A surface built mostly of helices poses an awkward chemical problem. Its backbone is largely occupied with its own hydrogen bonds, so a binder has to work with the side chains, and here leucines, isoleucines and valine share the site with glutamines, arginines and acidic residues. The greasy groups need covering, while any polar group that gets buried needs a partner to replace the water it loses.

The target is a type III secretion protein from Paracoccus, possibly just one domain of it: MMTSAVPADQTDDLHLLMATAILCGQRGVEAHLLPVFDSWALAYPRDALAGIGRGLYLLGQGDAESAFQTIRHAAENSLTRADQARDVLESLAADLPQYAG

The starting binder is a 126-residue nanobody: EVQLVESGGGLVQPGGSLRLSCAASGRTSSIITMAWFRQAPGQEREFVAGINLIFEVTLYADSVRGRFTNSRDNSKNTLYLQMNSLRAEDTAVYYCAAKGALDLELDNFGPKTSYWGQGTLVTVSS

Here is the predicted structure of the unmutated complex.
Amino acid sequence: MMTSAVPADQTDDLHLLMATAILCGQRGVEAHLLPVFDSWALAYPRDALAGIGRGLYLLGQGDAESAFQTIRHAAENSLTRADQARDVLESLAADLPQYAG
Amino acid sequence: EVQLVESGGGLVQPGGSLRLSCAASGRTSSIITMAWFRQAPGQEREFVAGINLIFEVTLYADSVRGRFTNSRDNSKNTLYLQMNSLRAEDTAVYYCAAKGALDLELDNFGPKTSYWGQGTLVTVSS
Repeated sequence: MMTSAVPADQTDDLHLLMATAILCGQRGVEAHLLPVFDSWALAYPRDALAGIGRGLYLLGQGDAESAFQTIRHAAENSLTRADQARDVLESLAADLPQYAG
Repeated sequence: EVQLVESGGGLVQPGGSLRLSCAASGRTSSIITMAWFRQAPGQEREFVAGINLIFEVTLYADSVRGRFTNSRDNSKNTLYLQMNSLRAEDTAVYYCAAKGALDLELDNFGPKTSYWGQGTLVTVSS
């Protein structure tokens, strides 16, 4: 059984960097996070994780309208993690219903 | 408007096993992160294990790593904690917690930003 903070299926450097970048972006950190999301999108153009990350970053910056638009686009246009993007969108809509639109 | 109900607690001998369940109801589509915490008498509530849909990873407290397995069944909105090789120091009330996408931290659940269950008692005694 996996007992470490970093599981085997998330040990590659880019995946770990994405998890870190998403957490930082959510807190409104002004670091250069967009290149991390862009790198993921280049490597995995049909995966929703970059869109989820960008959307949560936008929300942390105070731009909820763009956040919802970005995550909705990822949910609608991705082959992988589309369900996760929908779940994130629904979760945000429950807490921020004025942007659920 | 999310309710969490823990079950599966009980009395068990050292070295034994228990499986805890946390059933979520209400607006369960809003739940992204779920975790187990525990509180022994006279102690602060401490993190045990956490998981969310985004990272697809479980973070474990050092004291339980290798003995406990956390898993989530999204189709049933249920979080499980399989506890093996139980020790006397595992005696505690175990609580389930859940939160949405606004805060994805696996081991930090605030009382105002999270939903909490009522707890289920685990007693490890010979």

All structures and binding effects here are computed estimates, and none has been tested experimentally. Residues are numbered sequentially along each chain, without an antibody numbering scheme.

At the outset, the nanobody's CDR1 loop rests against target Asp87, Val88 and Ser91, while CDR2 reaches from that helix across to target Ala19 and Leu23. CDR3 hydrogen-bonds through its backbone to target Gln26 and Ser91, covers target Leu92, and forms a salt bridge with target Arg27. Each mutant is made from, and compared with, the best design so far, called the parent sequence.

With F55L in CDR2, predicted binding to the target rises. Binder Phe55 lies against target Ala19 and Leu23. Leucine keeps both contacts, adds target Ile22, and makes a backbone hydrogen bond to target His15. Nearby, binder Ile54 picks up target Gln84, while binder Leu53 eases away from target Asp87. A smaller, branched side chain probably fits among these aliphatic groups better than a flat ring does, letting the loop settle. F55L joins the parent sequence.

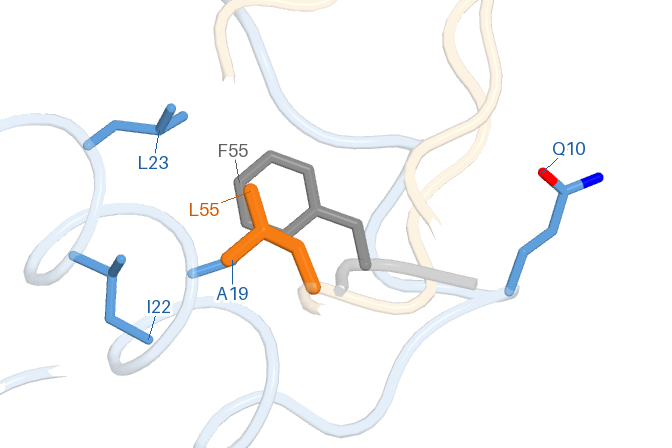
F55L is shown with the old side chain in gray, the new one in orange, and target Gln10, Ala19, Ile22 and Leu23 in blue. Throughout, dashed lines are the polar contacts of just the one model drawn; the text follows the consensus of the predictions, so the two can differ.

Together, I54P and L104P are predicted to make the binder far inferior to the parent sequence. Binder Ile54 normally nestles against target Ile52, Gln84 and Val88, and binder Leu104 meets target Gln26 through both packing and a backbone hydrogen bond. The mutant cannot be placed reliably on the target. Proline restricts the backbone and lacks an amide hydrogen, so it could disrupt either loop, but the two effects cannot be separated.

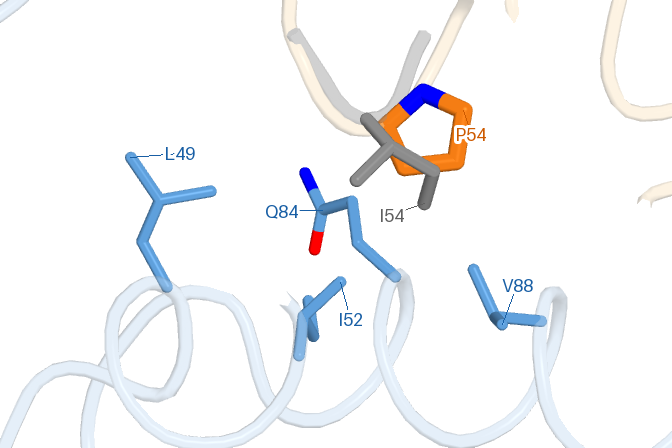
I54P is shown with target Leu49, Ile52, Gln84 and Val88.

For the K112E mutant, modeled binding persists essentially unchanged. Neither lysine nor glutamate at this CDR3 position keeps up any contact with the target, which may be why even a charge reversal passes unnoticed. The parent sequence keeps Lys112.

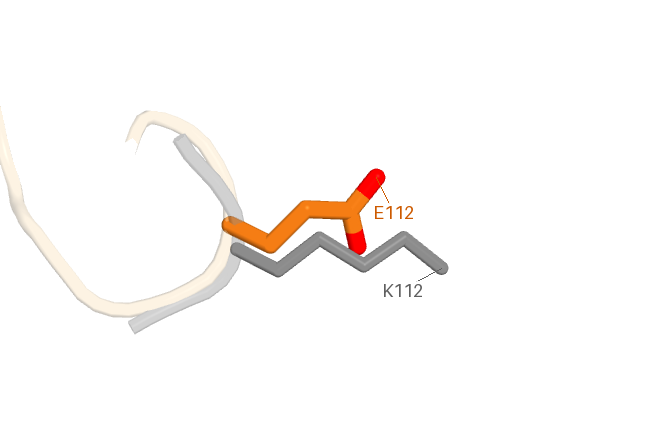
K112E is shown with no target residue near enough to draw.

With S29K in CDR1, the binder is expected to hold the target about as firmly as before. Binder Ser29 hydrogen-bonds to target Glu90, whereas lysine simply leans against it. Opposite charges might seem an easy gain, but no salt bridge appears, and the exchange of contacts looks roughly even. Ser29 stays.

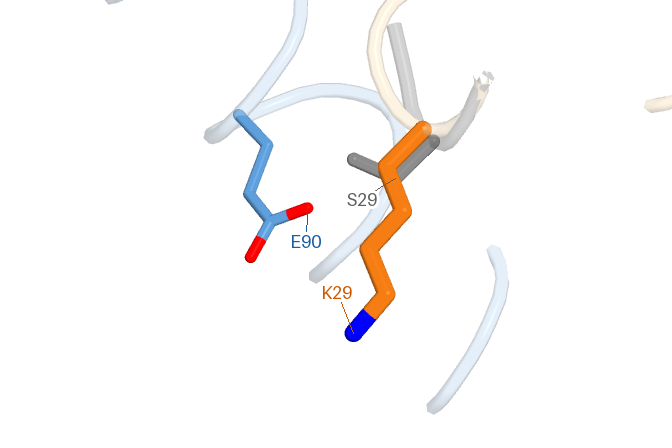
S29K is shown beside target Glu90.

The I32T mutant is predicted to bind more tightly than the parent sequence. In CDR1, Ile32 presses against target Asp87, Val88 and Ser91, while the smaller threonine only grazes Ser91. The gains come elsewhere: binder Glu56 hydrogen-bonds to target Gln84, and binder Leu104 reaches target Leu56. One reading is that trimming a greasy group beside a partly polar stretch of helix lets the other loops seat better. I32T is carried forward alongside F55L.

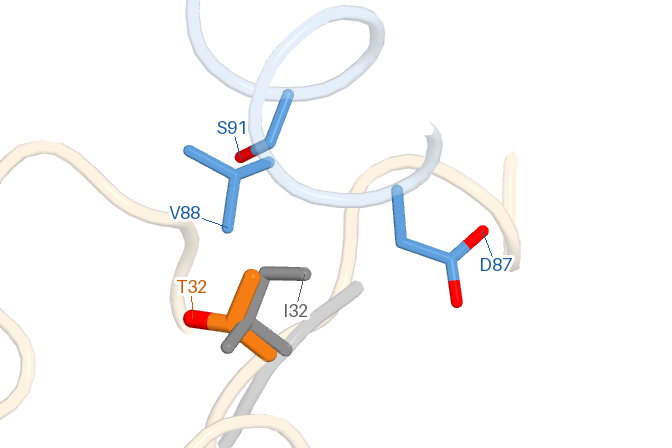
I32T is shown with target Asp87, Val88 and Ser91.

When G110S is tried in CDR3, modeled binding holds steady. Neither residue has a lasting contact with the target, and the loop seems to have room for a small side chain without profiting from it. The change is left behind.

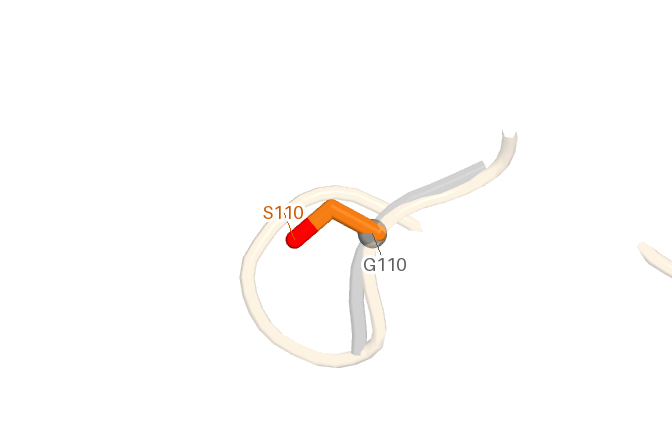
G110S is shown with no target residue within drawing range.

Combining S30G and G100P is expected to leave a much weaker binder than the parent sequence. In CDR1, Ser30 rests on target Ser91 and makes a backbone hydrogen bond to it, while Gly100 in CDR3 brushes the same residue. No convincing bound arrangement emerges for the mutant. Glycine loosens one loop and proline constrains the other, and either could upset the approach to target Ser91.

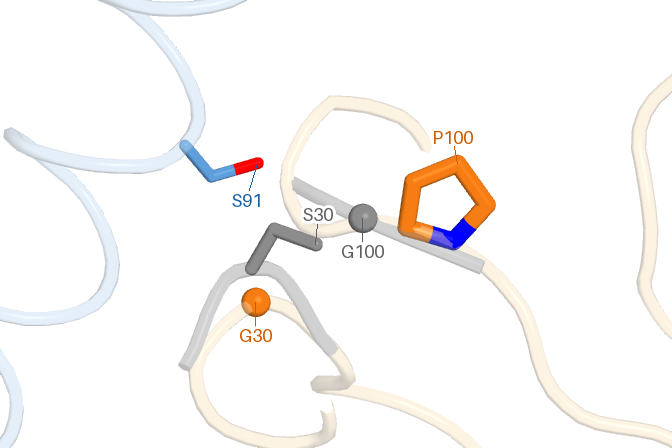
S30G and G100P are shown with target Ser91.

For L59W in CDR2, predicted binding deteriorates sharply. Binder Leu59 lies against Ala5 and Pro7 near the target's N-terminus, and with tryptophan there the prediction no longer settles on a complex. The large, rigid indole may be too much for that space, hydrophobic though it is.

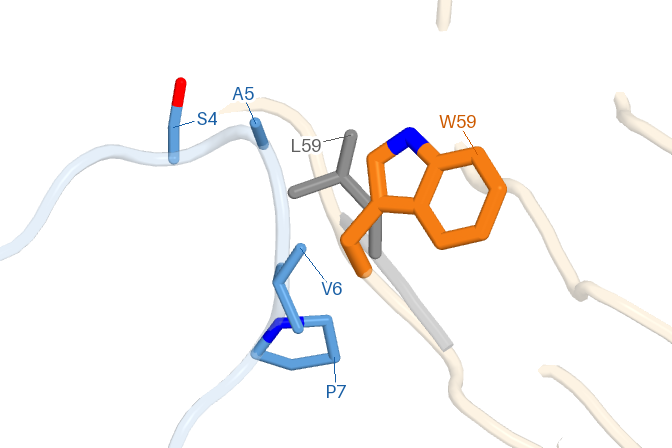
L59W is overlaid on the parent's pose, with target Ser4, Ala5, Val6 and Pro7.

With L53R and L55M, both in CDR2, the binder is predicted to grip about as firmly as the parent sequence. Binder Leu53 only skims target Gln84, while arginine lies against target Asp87 and forms a salt bridge with it. Binder Met55 reproduces leucine's contacts with target His15, Ala19, Ile22 and Leu23, and binder Ile54 gains a backbone hydrogen bond to target Arg81. The new polar bonds may only repay the cost of shedding water, or the two changes may offset each other. Neither is kept.

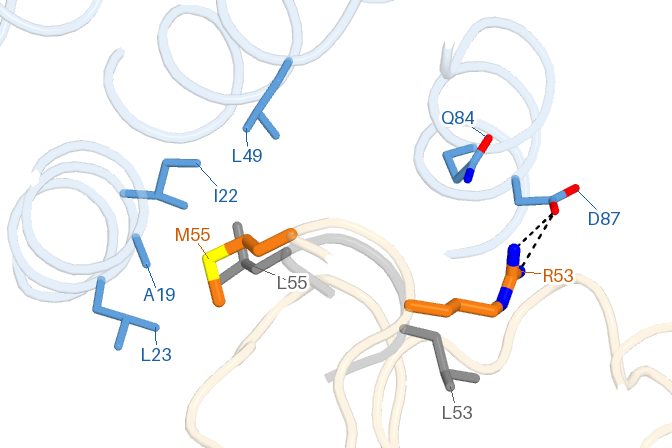
L53R and L55M are shown with target Ala19, Ile22, Leu23, Leu49, Gln84 and Asp87.

The S29D mutant is expected to bind far more loosely than the parent sequence. Where binder Ser29 offers a hydrogen bond to target Glu90, aspartate would bring one negative charge up to another, and no dependable complex is found. Repulsion is a plausible cause, and it fits the tolerance of lysine at the same position.

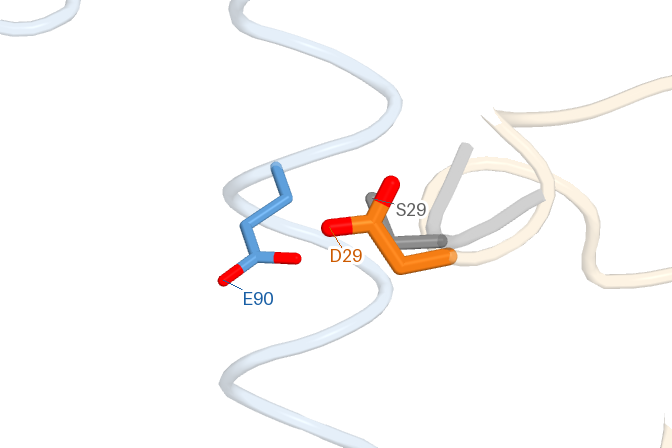
S29D is overlaid on the parent's pose beside target Glu90.

With L59I, computed binding drops. Isoleucine fails to maintain leucine's contacts with target Ala5 and Pro7, and over in CDR3, binder Leu104 loses target Leu56. Since the two side chains are isomers, shape is the likely issue: branching closer to the backbone may alter how the nanobody sits.

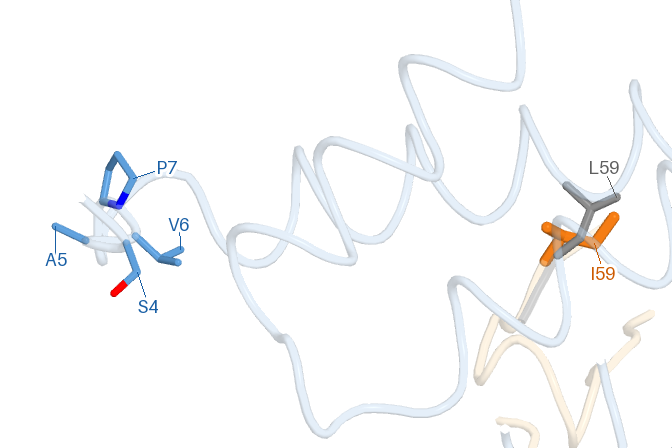
L59I is shown with target Ser4, Ala5, Val6 and Pro7.

Next door in CDR2, T58P is predicted to make the binder inferior to the parent sequence. Binder Thr58 has only glancing contact with target Val6, Pro7 and Gln10, and proline keeps none of it. The losses spread to the hydrogen bond between binder Ser29 and target Glu90, the packing of binder Ser30 against target Ser91, and that of binder Leu104 against target Leu56. This suggests a local backbone constraint that shifts the wider interface.

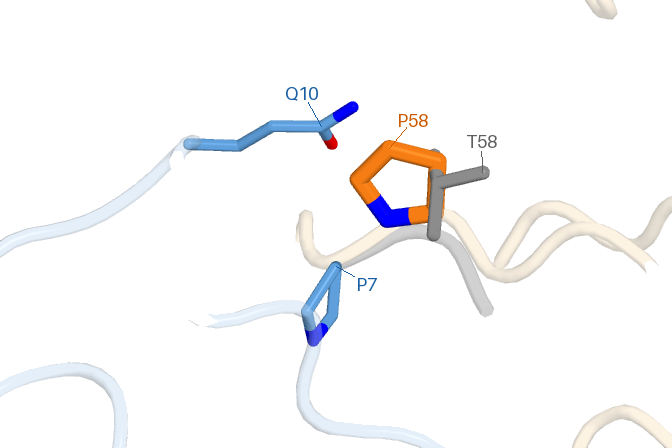
T58P is shown with target Pro7 and Gln10.

For the E105F mutant, modeled binding falls off steeply. Glu105 in CDR3 forms the salt bridge with target Arg27, and with phenylalanine the nanobody has no trustworthy position on the target. An aromatic ring can stack against arginine, but here it appears to be a poor substitute for the negative charge.

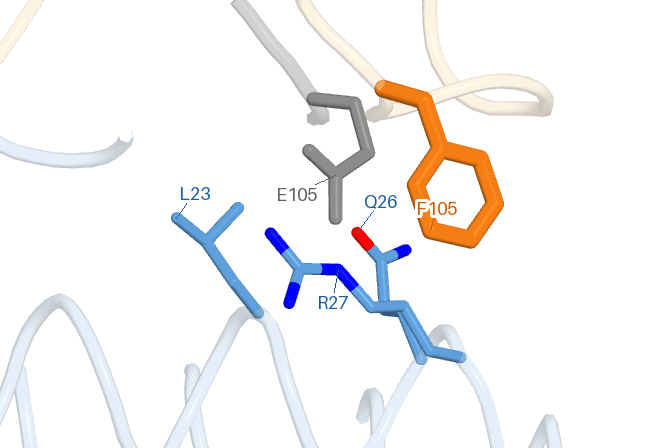
E105F is overlaid on the parent's pose, with target Leu23, Gln26 and Arg27.

With L59D, the binder is expected to hold the target less firmly. Contact with target Ala5 and Pro7 lapses, and binder Leu104 again leaves target Leu56, although binder Glu105 gains a contact with target Leu23. A carboxylate has little to offer alanine and proline side chains, but the resemblance to L59I suggests that charge is not the whole story.

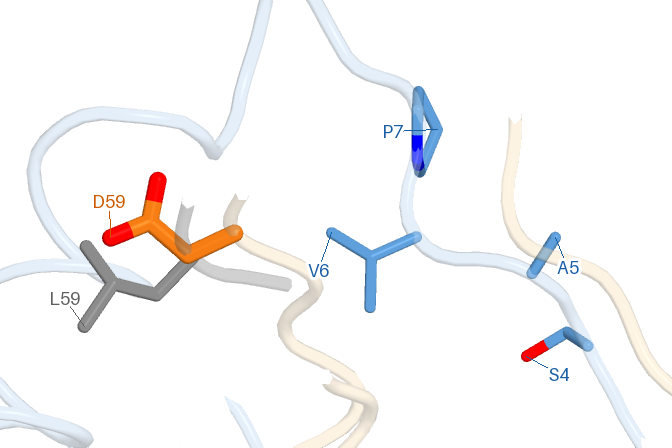
L59D is shown with target Ser4, Ala5, Val6 and Pro7.

The S29Y mutant is predicted to be a much looser binder than the parent sequence. Tyrosine retains a hydroxyl, but holds it much farther out than the serine that bonds to target Glu90, and the bound arrangement becomes uncertain. Because the long, flexible lysine is tolerated here, the ring's rigid bulk is a likelier problem than length alone.

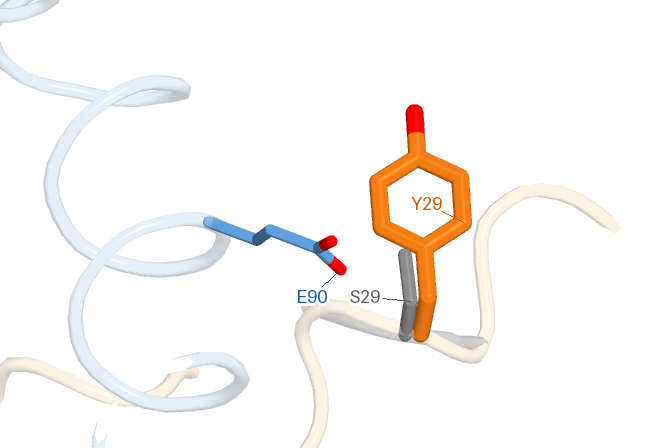
S29Y is overlaid on the parent's pose beside target Glu90.

Pairing L59F with L102Q puts computed binding far below that of the parent sequence. Binder Leu59 contacts target Ala5 and Pro7, while Leu102 in CDR3 lies against target Leu92 and Asp95 and makes a backbone hydrogen bond to target Gln26. The mutant yields no reliable complex. The ring could crowd the target's N-terminal stretch, or glutamine could be too polar a cover for target Leu92, and this pair cannot tell us which matters.

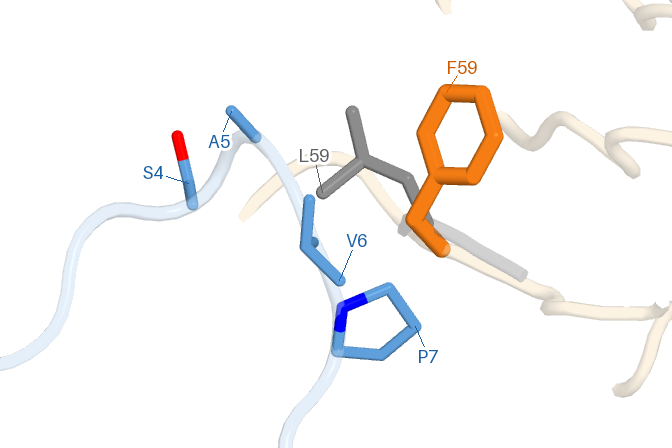
L59F is overlaid on the parent's pose, with target Ser4, Ala5, Val6 and Pro7.

With S30H and L59Y together, predicted binding drops a long way. Binder His30 preserves the backbone hydrogen bond to target Ser91, but its packing moves from that residue to target Ala94. Binder Tyr59 gives up target Ala5 and Pro7 for a faint touch on target Leu23, and binder Leu104 loses target Leu56. Both changes add bulky rings, and either might unseat the nanobody.

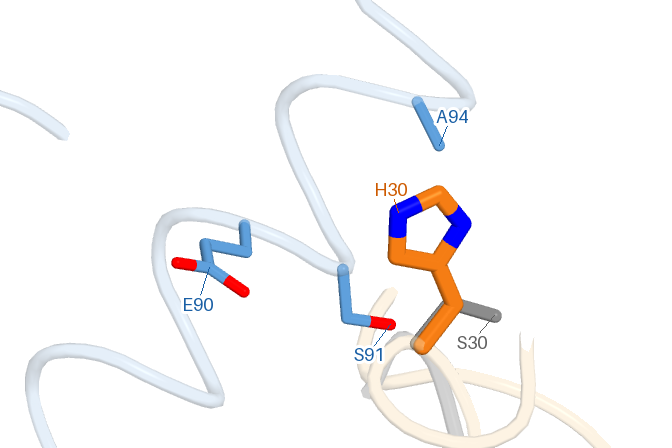
S30H is shown with target Glu90, Ser91 and Ala94.

For the mutant carrying L53W and L59K, modeled binding improves. Binder Trp53 brushes target Gln84, as leucine does, and also grazes target Asp87. Binder Lys59 lets go of target Ala5 and Pro7 without finding a steady partner, and binder Ser30 loses its packing against target Ser91 while keeping the hydrogen bond. These contacts do not explain the gain, and neither change can be credited alone. Both are kept.

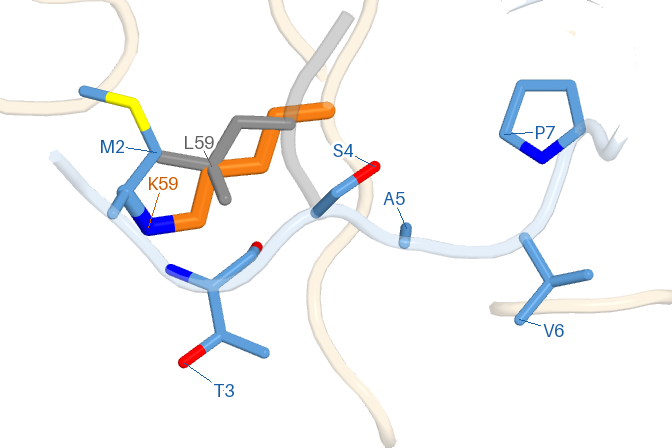
L59K is shown with the target stretch from Met2 to Pro7.

The best design overall therefore carries I32T, L53W, F55L and L59K. It has a confidently modeled interface and is predicted to bind far better than the starting nanobody.

Its sequence is: EVQLVESGGGLVQPGGSLRLSCAASGRTSSITTMAWFRQAPGQEREFVAGINWILEVTKYADSVRGRFTNSRDNSKNTLYLQMNSLRAEDTAVYYCAAKGALDLELDNFGPKTSYWGQGTLVTVSS

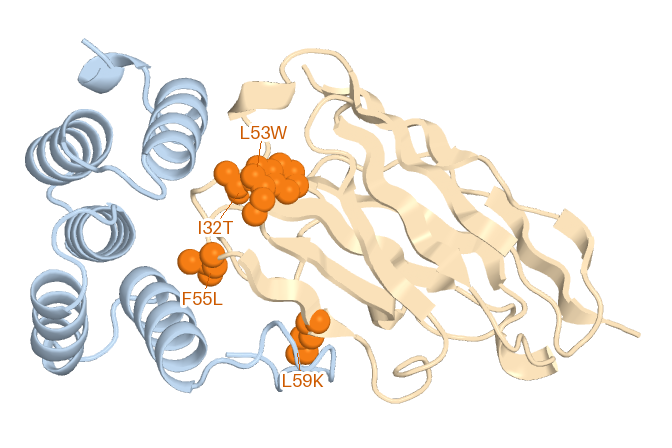
The whole final complex is shown with the target in pale blue, the binder in pale orange, and the side chains that differ from the start as orange spheres.

For this target, the predictions favor aliphatic side chains on the helical faces, with polar partners around them. In CDR2, that means Ile54 against target Ile52, Gln84 and Val88, and leucine in preference to phenylalanine at position 55, against target Ala19, Ile22 and Leu23. In CDR3, Ala101, Leu102 and Leu104 between them cover target Val88, Leu92 and Leu56, and all three make backbone hydrogen bonds to target Gln26. Acidic side chains at binder positions 105 and 56 pair with target Arg27 and Arg81, respectively. CDR1 does well with small polar residues: serine at 29 and 30, and threonine at 32.

The predictions argue against aspartate or tyrosine at binder position 29, trading binder Glu105 for phenylalanine, and putting proline into the contacting loops, although only T58P tests a proline alone. Binder position 59 calls for care. Isoleucine, aspartate and every mutant with an aromatic ring there fare worse than leucine, yet contact with the target's N-terminal stretch appears dispensable. Lysine is the favored replacement, with the caveat that it has been modeled only alongside binder Trp53.